# Side-chain replacements in a minibinder against a bacterial polymerase beta nucleotidyltransferase domain-containing protein

Target sequence: MTVYRRTAHARWERERMALGKRRERAWEVARSAARMLREEFGARRIIAFGSLAHGAWFTARSDIDLAVEGLPPGVIWEAWSKVERALSEFEIDLIEVETTPESLWKEIEKWGISL

Starting binder, 94 residues: EEEEEEEEEETPEERRRRLRFLKGELERIIGKVERKLEEWQDEYERLREKRRRRGGGDDRIDARLRDALAFVEIFSAQLIHYRAQLRRIERALR

Backbone model:
């Protein structure tokens, strides 16, 4: 065994563990965002999707992607702004279920994780 | 009842300050959506090239292409709505 192989393996293990911890924090933030969206803005349903929901694609720079249903028209960008100001550790991206084509929404609903 | 009367007392200057604040927040969100759209457009093109090089038939690449295209469409639609709302706020500020 060469020193190069041991060093590379140790770095890979540390990076993998750190990413796992960051993903756990991302889930905590996503749940907090969902609570704010329900309690302060009256959202009916929030679904996490994207790389957070598909852990194999989650990276150190991954955003939190949320699909939100039940906000009044024109409110989501205000809700988005407030959520990001309160939960600044991650970039949080919101999409509106109501303006998403049904076929695309069905994919998010099928593969996403309700919060 | 008396608090409803106070809410009806927004002056023209208070309304203008509120609209300027909303304009700034909306401009910031538009900027974020523009960046997300560009990122997904780049990802879509990257995945198309990867699929072409592999000759197709890779279900993981195909699924990722569908997801990327879906996000391009979603963020494009958001921009249309948010830009229209920004124009309305700008007109109200004139």
């Amino acid at each position: 065994m060469t020193v190069y192989r041991r060093t590379a393996h140790a770095r890979w293990e540390r990076e993998r563990m750190a990413l796992g911890k960051r993903r756990e924090r991302a889930w905590e933030v996503a749940r907090s965002a969902a609570r704010m969206l329900r309690e302060e803005f009256g959202a009916r349903r929030i679904i996490a999707f994207g790389s957070l929901a598909h852990g194999a694609w989650f990276t150190a720079r991954s955003d939190i992607d949320l699909a939100v249903e039940g906000l009044p028209p024109g409110v989501i960008w205000e809700a988005w702004s407030k959520v990001e100001r309160a939960l600044s550790e991650f970039e949080i991206d919101l999409i509106e279920v109501e303006t998403t084509p049904e076929s695309l929404w069905k994919e998010i609903e099928k593969w996403g994780i309700s919060l | 009842e008396e608090e409803e009367e106070e809410e009806e007392e927004e002056t023209p200057e208070e309304r203008r300050r509120r609209l300027r604040f909303l304009k700034g927040e909306l401009e910031r969100i538009i900027g974020k959506v523009e960046r997300k759209l560009e990122e997904w457009q780049d990802e879509y093109e990257r995945l198309r090239e990867k699929r072409r090089r592999r000759g197709g038939g890779d279900d993981r690449i195909d699924a990722r292409l569908r997801d990327a295209l879906a996000f391009v469409e979603i963020f494009s639609a958001q921009l249309i709505h948010y830009r229209a709302q920004l124009r309305r706020i700008e007109r109200a500020l004139r």

The site combined a hydrophobic surface on the target (Phe49, Ile76, Trp77, Trp80, Ile95, Leu104) with polar residues including Asp63, Ser81, Glu84, Glu91 and Asp93. Binder helix 1 lay along Trp77, Trp80 and the acidic residues, while helix 2 reached Ile95 and Leu104.

All structures and effects on binding described here were predicted computationally, and none was measured. Each trial made one replacement in the parent, the best design up to that point.

## Trial 1: A70L

The A70L variant was predicted to bind the target worse and was dropped. In helix 2, leucine rested against target Leu104 just as alanine had, but binder Ile74 lost contact with target Thr100. The extra bulk found no new partner and may have displaced the neighbouring turn.

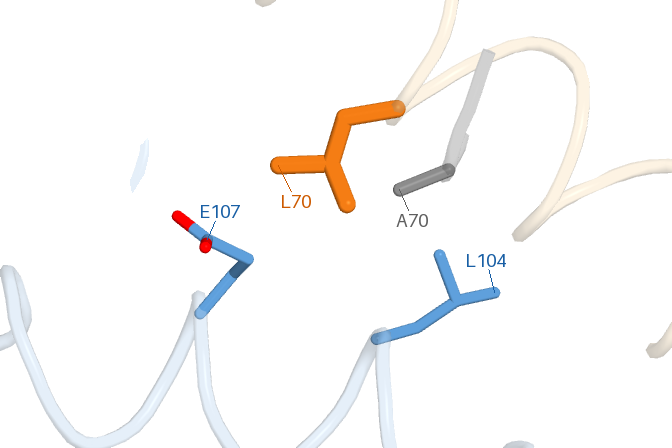
A70L beside target Leu104 and Glu107, with the old side chain gray, the new one orange and target residues blue. Only one of the repeated predictions is pictured each time, with dashes for its possible hydrogen bonds; the discussion ignores those that don't recur across predictions.

## Trial 2: E25S

The E25S variant lost predicted affinity and was discarded. Glu25, in helix 1, had formed a hydrogen bond with target Ser81 and a salt bridge with target Arg85. Serine, presumably too short for either, only grazed target Trp77. Binder Leu22 and Ile29 also lost their contacts with target Trp77 and Ser81, respectively.

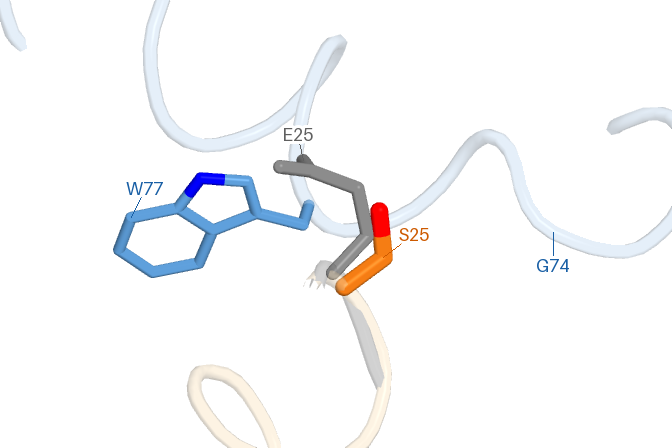
E25S with target Gly74 and Trp77, the old binder superimposed on the new pose.

## Trial 3: R28E

Against the parent, R28E was predicted to give a far poorer binder and was rejected. Arg28, in helix 1, had bonded to target Ser81 and paired with target Glu84, despite lying near the positive Arg85. Glutamate made no lasting contact, probably because it could not donate the hydrogen bond and was repelled by Glu84. Neighbouring contacts loosened too, and new ones from binder Phe71 and Ile74 did not compensate.

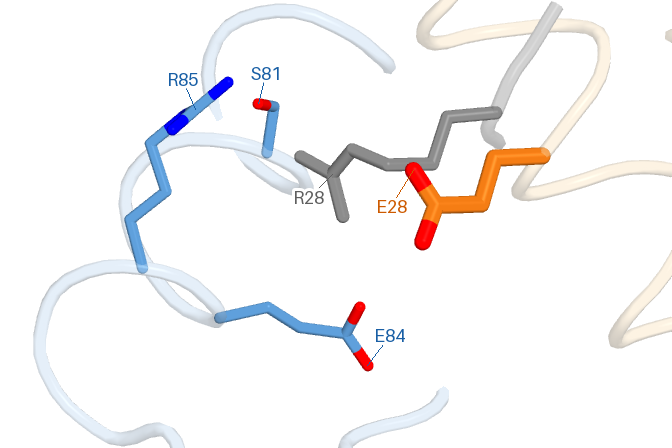
R28E with target Ser81, Glu84 and Arg85.

## Trial 4: F75L

Relative to the parent, F75L weakened the modelled interaction and was not kept. Phe75, in helix 2, had lain against target Ile95, whereas the smaller leucine had no persistent partner, suggesting that hydrophobicity without sufficient reach was inadequate. The hydrogen bond from binder Gln85 to target Trp77 also disappeared.

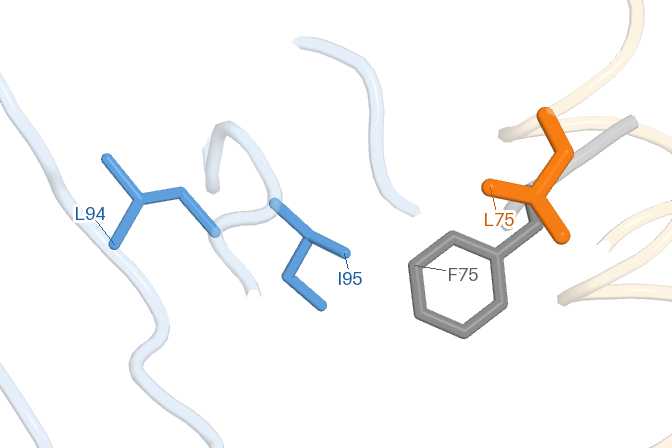
F75L with target Leu94 and Ile95.

## Trial 5: R64Y

R64Y was neutral for predicted binding, and the parent stood. Neither side chain at this helix 2 position engaged the target consistently. Binder Gln85 again lost its bond to target Trp77, which suggested that this bond contributed little.

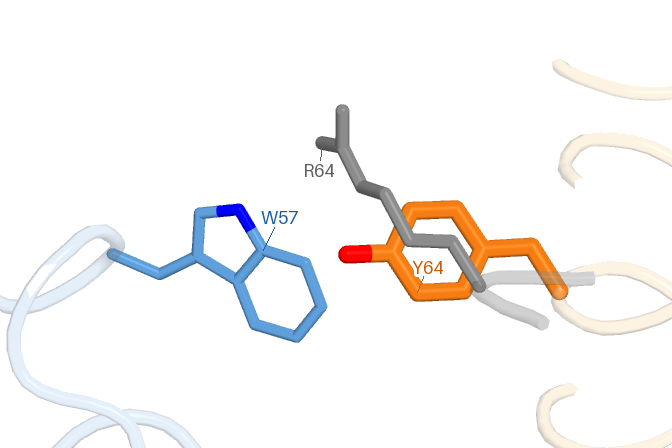
R64Y with target Trp57.

## Trial 6: D67N

The D67N variant was predicted to bind better and became the parent. In helix 2, aspartate had brushed target Trp57, and asparagine brushed Leu104 instead, while the bond from binder Gln85 lapsed. These marginal contacts did not explain the gain. Removing a negative charge near target Glu107 may have helped.

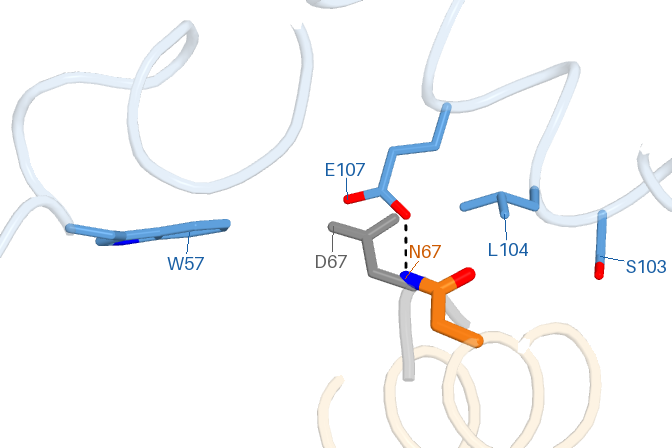
D67N with target Trp57, Ser103, Leu104 and Glu107.

## Trial 7: Y44H

The Y44H variant kept about the same predicted affinity and was not adopted. This helix 1 position lay away from the target, so neither ring had a partner there.

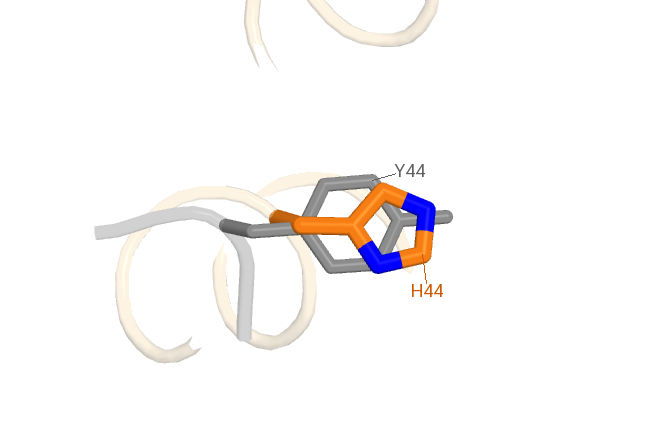
Y44H, with no target residue near enough to be drawn.

## Trial 8: V72I

Against the parent, V72I left computed binding essentially unchanged and was set aside. Neither branched side chain reached the target from helix 2. The adjacent binder Glu73 gained contact with target Pro101, to no evident benefit.

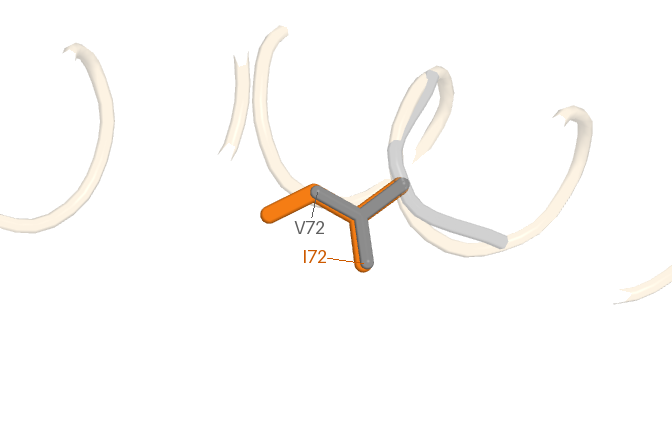
V72I, with no target residue within drawing range.

## Trial 9: K32Y

Relative to the parent, K32Y made the predicted interaction weaker and was dropped. Lys32, in helix 1, had lain against target Trp80 and Glu84 and formed salt bridges with Glu84, Glu91 and Asp93. Tyrosine touched Trp80 and Glu91 and hydrogen-bonded to Asp93, but a neutral ring was probably a poor substitute for a cation amid these carboxylates. Binder Lys36 also ceased to rest against Asp93.

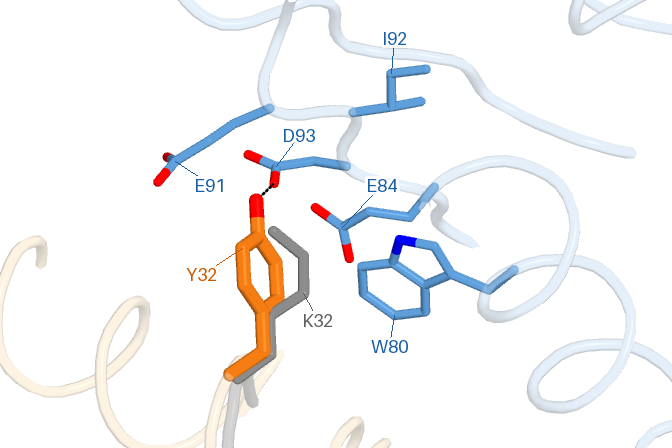
K32Y with target Trp80, Glu84, Glu91, Ile92 and Asp93.

## Trial 10: A70K

A70K was a setback for predicted binding and was rejected. Alanine had fitted against target Pro101 and Leu104; lysine kept Leu104 and gained a salt bridge with Glu107, but lost Pro101. Binder Phe75 regained contact with target Ile95, while binder Gln78 lost its hydrogen bond to the target Leu94 backbone. Together with A70L, this suggested that larger side chains here disturbed the seating of helix 2.

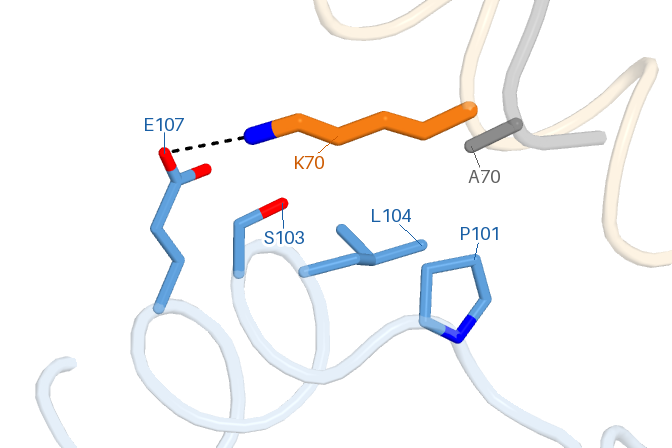
A70K with target Pro101, Ser103, Leu104 and Glu107.

## Trial 11: Y82F

The Y82F variant was predicted to bind more tightly and became the parent, with Asn67 retained. In helix 2, phenylalanine preserved the contacts of tyrosine with target Ile76 and Trp77 and added Trp80. Removing the hydroxyl, which had no hydrogen bond to the target, plausibly suited the ring better to these nonpolar surroundings.

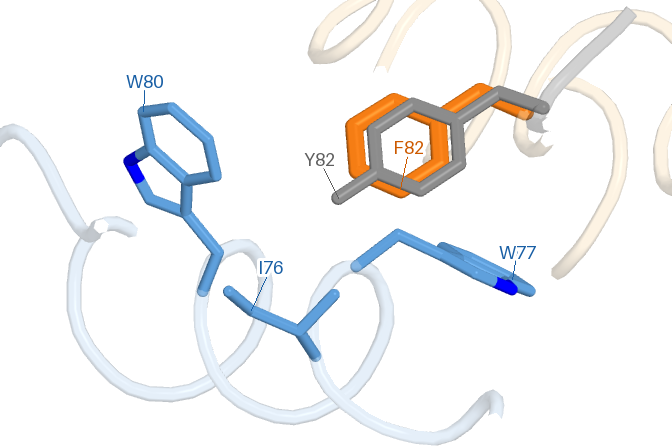
Y82F with target Ile76, Trp77 and Trp80.

## Trial 12: E73Q

The E73Q variant held its predicted affinity and was not carried forward. Both acid and amide only skimmed target Pro101 from helix 2. Binder Phe82 lost contact with target Trp80 without apparent cost, so that contact alone may not have accounted for the preceding gain.

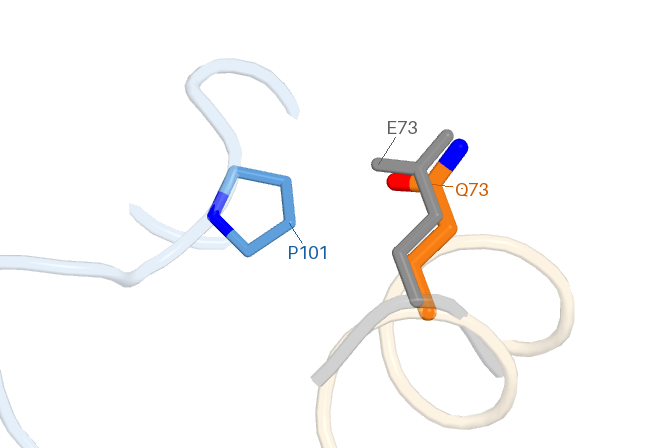
E73Q with target Pro101.

## Trial 13: F21D

Against the parent, F21D was predicted to give an equivalent binder, and the parent remained. Neither residue at this helix 1 position held a contact, and aspartate formed no salt bridge with the nearby target Arg85.

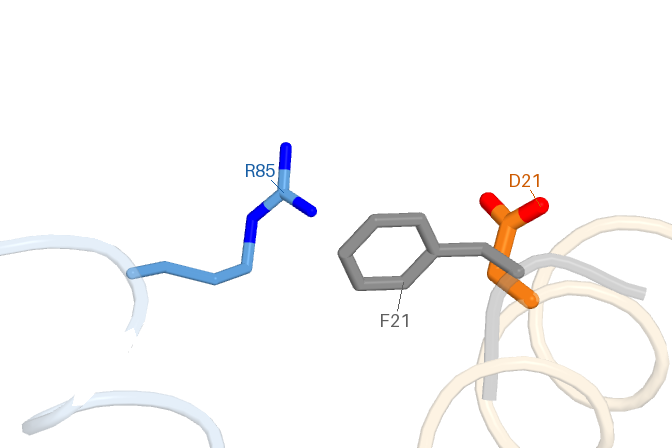
F21D with target Arg85.

## Trial 14: I74F

Relative to the parent, I74F made the modelled interaction far weaker and was discarded. Ile74, in helix 2, had nestled among target Ile95, Thr100 and Pro101. Phenylalanine lost Thr100, and binder Ala70 parted from Pro101. The rigid ring was probably too large for a space that suited a branched aliphatic side chain.

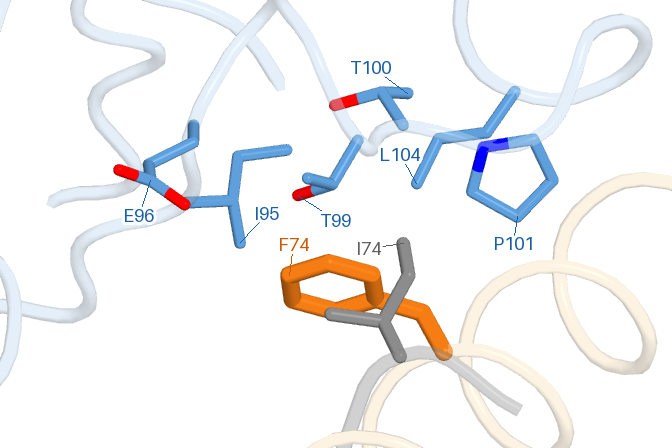
I74F with target Ile95, Glu96, Thr99, Thr100, Pro101 and Leu104.

## Trial 15: E25T

E25T reduced predicted binding and was not kept. Threonine gave up the hydrogen bond of glutamate to target Ser81 and leaned on Trp77 instead. New contacts from binder Ile29 to Trp77 and from binder Lys36 to target Glu91 did not offset the change. Glu25 had no salt bridge to target Arg85 in this parent, so reaching Ser81 was the likelier requirement that both serine and threonine missed.

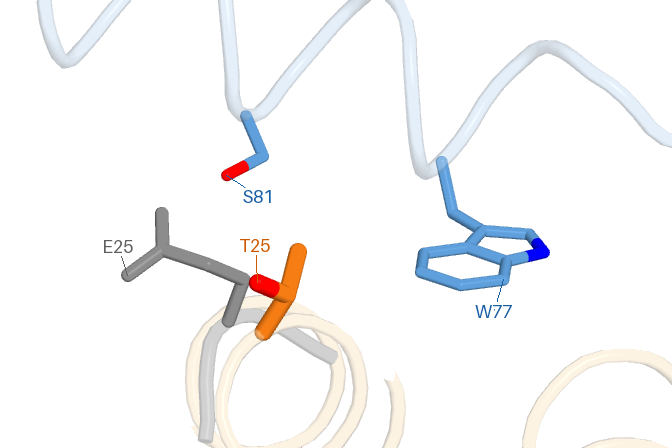
E25T with target Trp77 and Ser81.

## Trial 16: R66E

The R66E variant showed neither gain nor loss in predicted binding and was set aside. Arg66, in helix 2, had rested on target Ser103, which glutamate scarcely reached. Binder Lys36 gained a salt bridge with target Glu91. Tolerance of the charge reversal suggested a peripheral position.

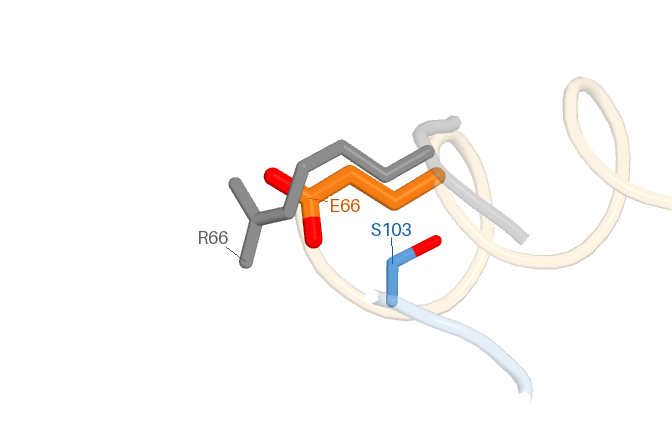
R66E with target Ser103.

## Trial 17: R66K

The R66K variant retained the predicted affinity of the parent and did not displace it. Lysine likewise only grazed target Ser103, and the same salt bridge from binder Lys36 appeared. Neither charge nor close contact at position 66 seemed to matter.

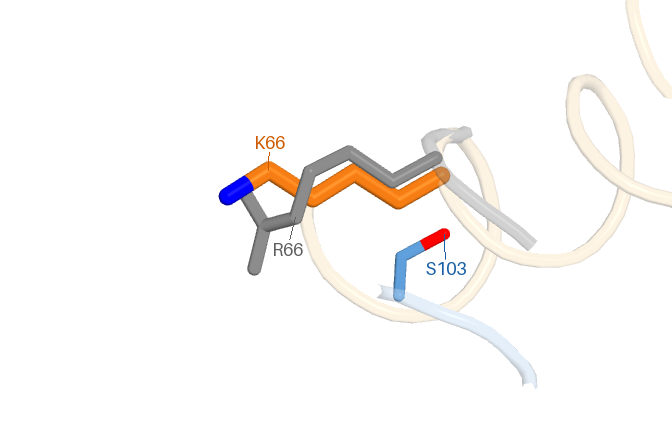
R66K with target Ser103.

## Final design and requirements of the site

The best design carried D67N and Y82F. Its interface was modelled with confidence, and it was predicted to bind far better than the starting binder.

Final sequence: EEEEEEEEEETPEERRRRLRFLKGELERIIGKVERKLEEWQDEYERLREKRRRRGGGDDRIDARLRNALAFVEIFSAQLIHFRAQLRRIERALR

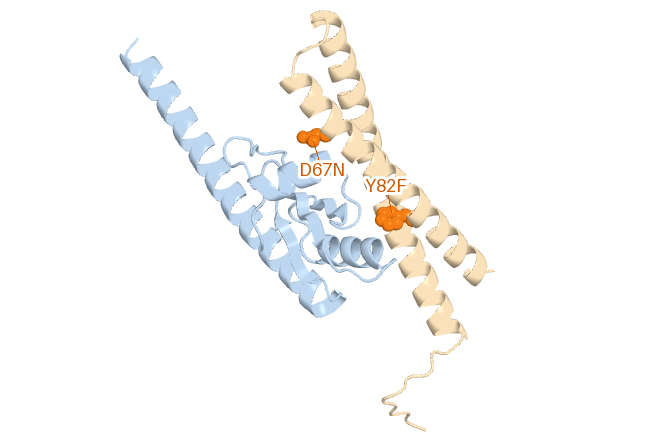
The final complex, with the target pale blue, the binder pale orange and the side chains that differ from the start as orange spheres.

On binder helix 1, the predictions favored long polar side chains: Glu25 to reach target Ser81, Arg28 for Ser81 and Glu84, and Lys32 for Glu84, Glu91 and Asp93. Binder Lys36 paired with target Asp63 and Asp93, while Leu22, Leu26, Ile29 and Val33 covered target Trp77 and Trp80, although none of these binder positions was varied.

On helix 2, they favored a close nonpolar fit: a small Ala70 against target Pro101 and Leu104, a branched Ile74 among Ile95, Thr100 and Pro101, and phenylalanine over tyrosine at 82, against Ile76, Trp77 and Trp80. Asparagine was preferred to aspartate at 67, and phenylalanine to leucine at 75, though neither had a firm contact in the final model. Binder Phe71, against target Phe49 and Leu104, and Gln78, bonded to the Leu94 backbone, completed this face but were untested.

The predictions most strongly disfavored an acid at binder position 28 and an aromatic ring at 74, followed by short side chains at 25, loss of the cation at 32 and added bulk at 70. The replacements tried at 21, 44, 64, 66, 72 and 73, on or beyond the rim of the interface, made little predicted difference.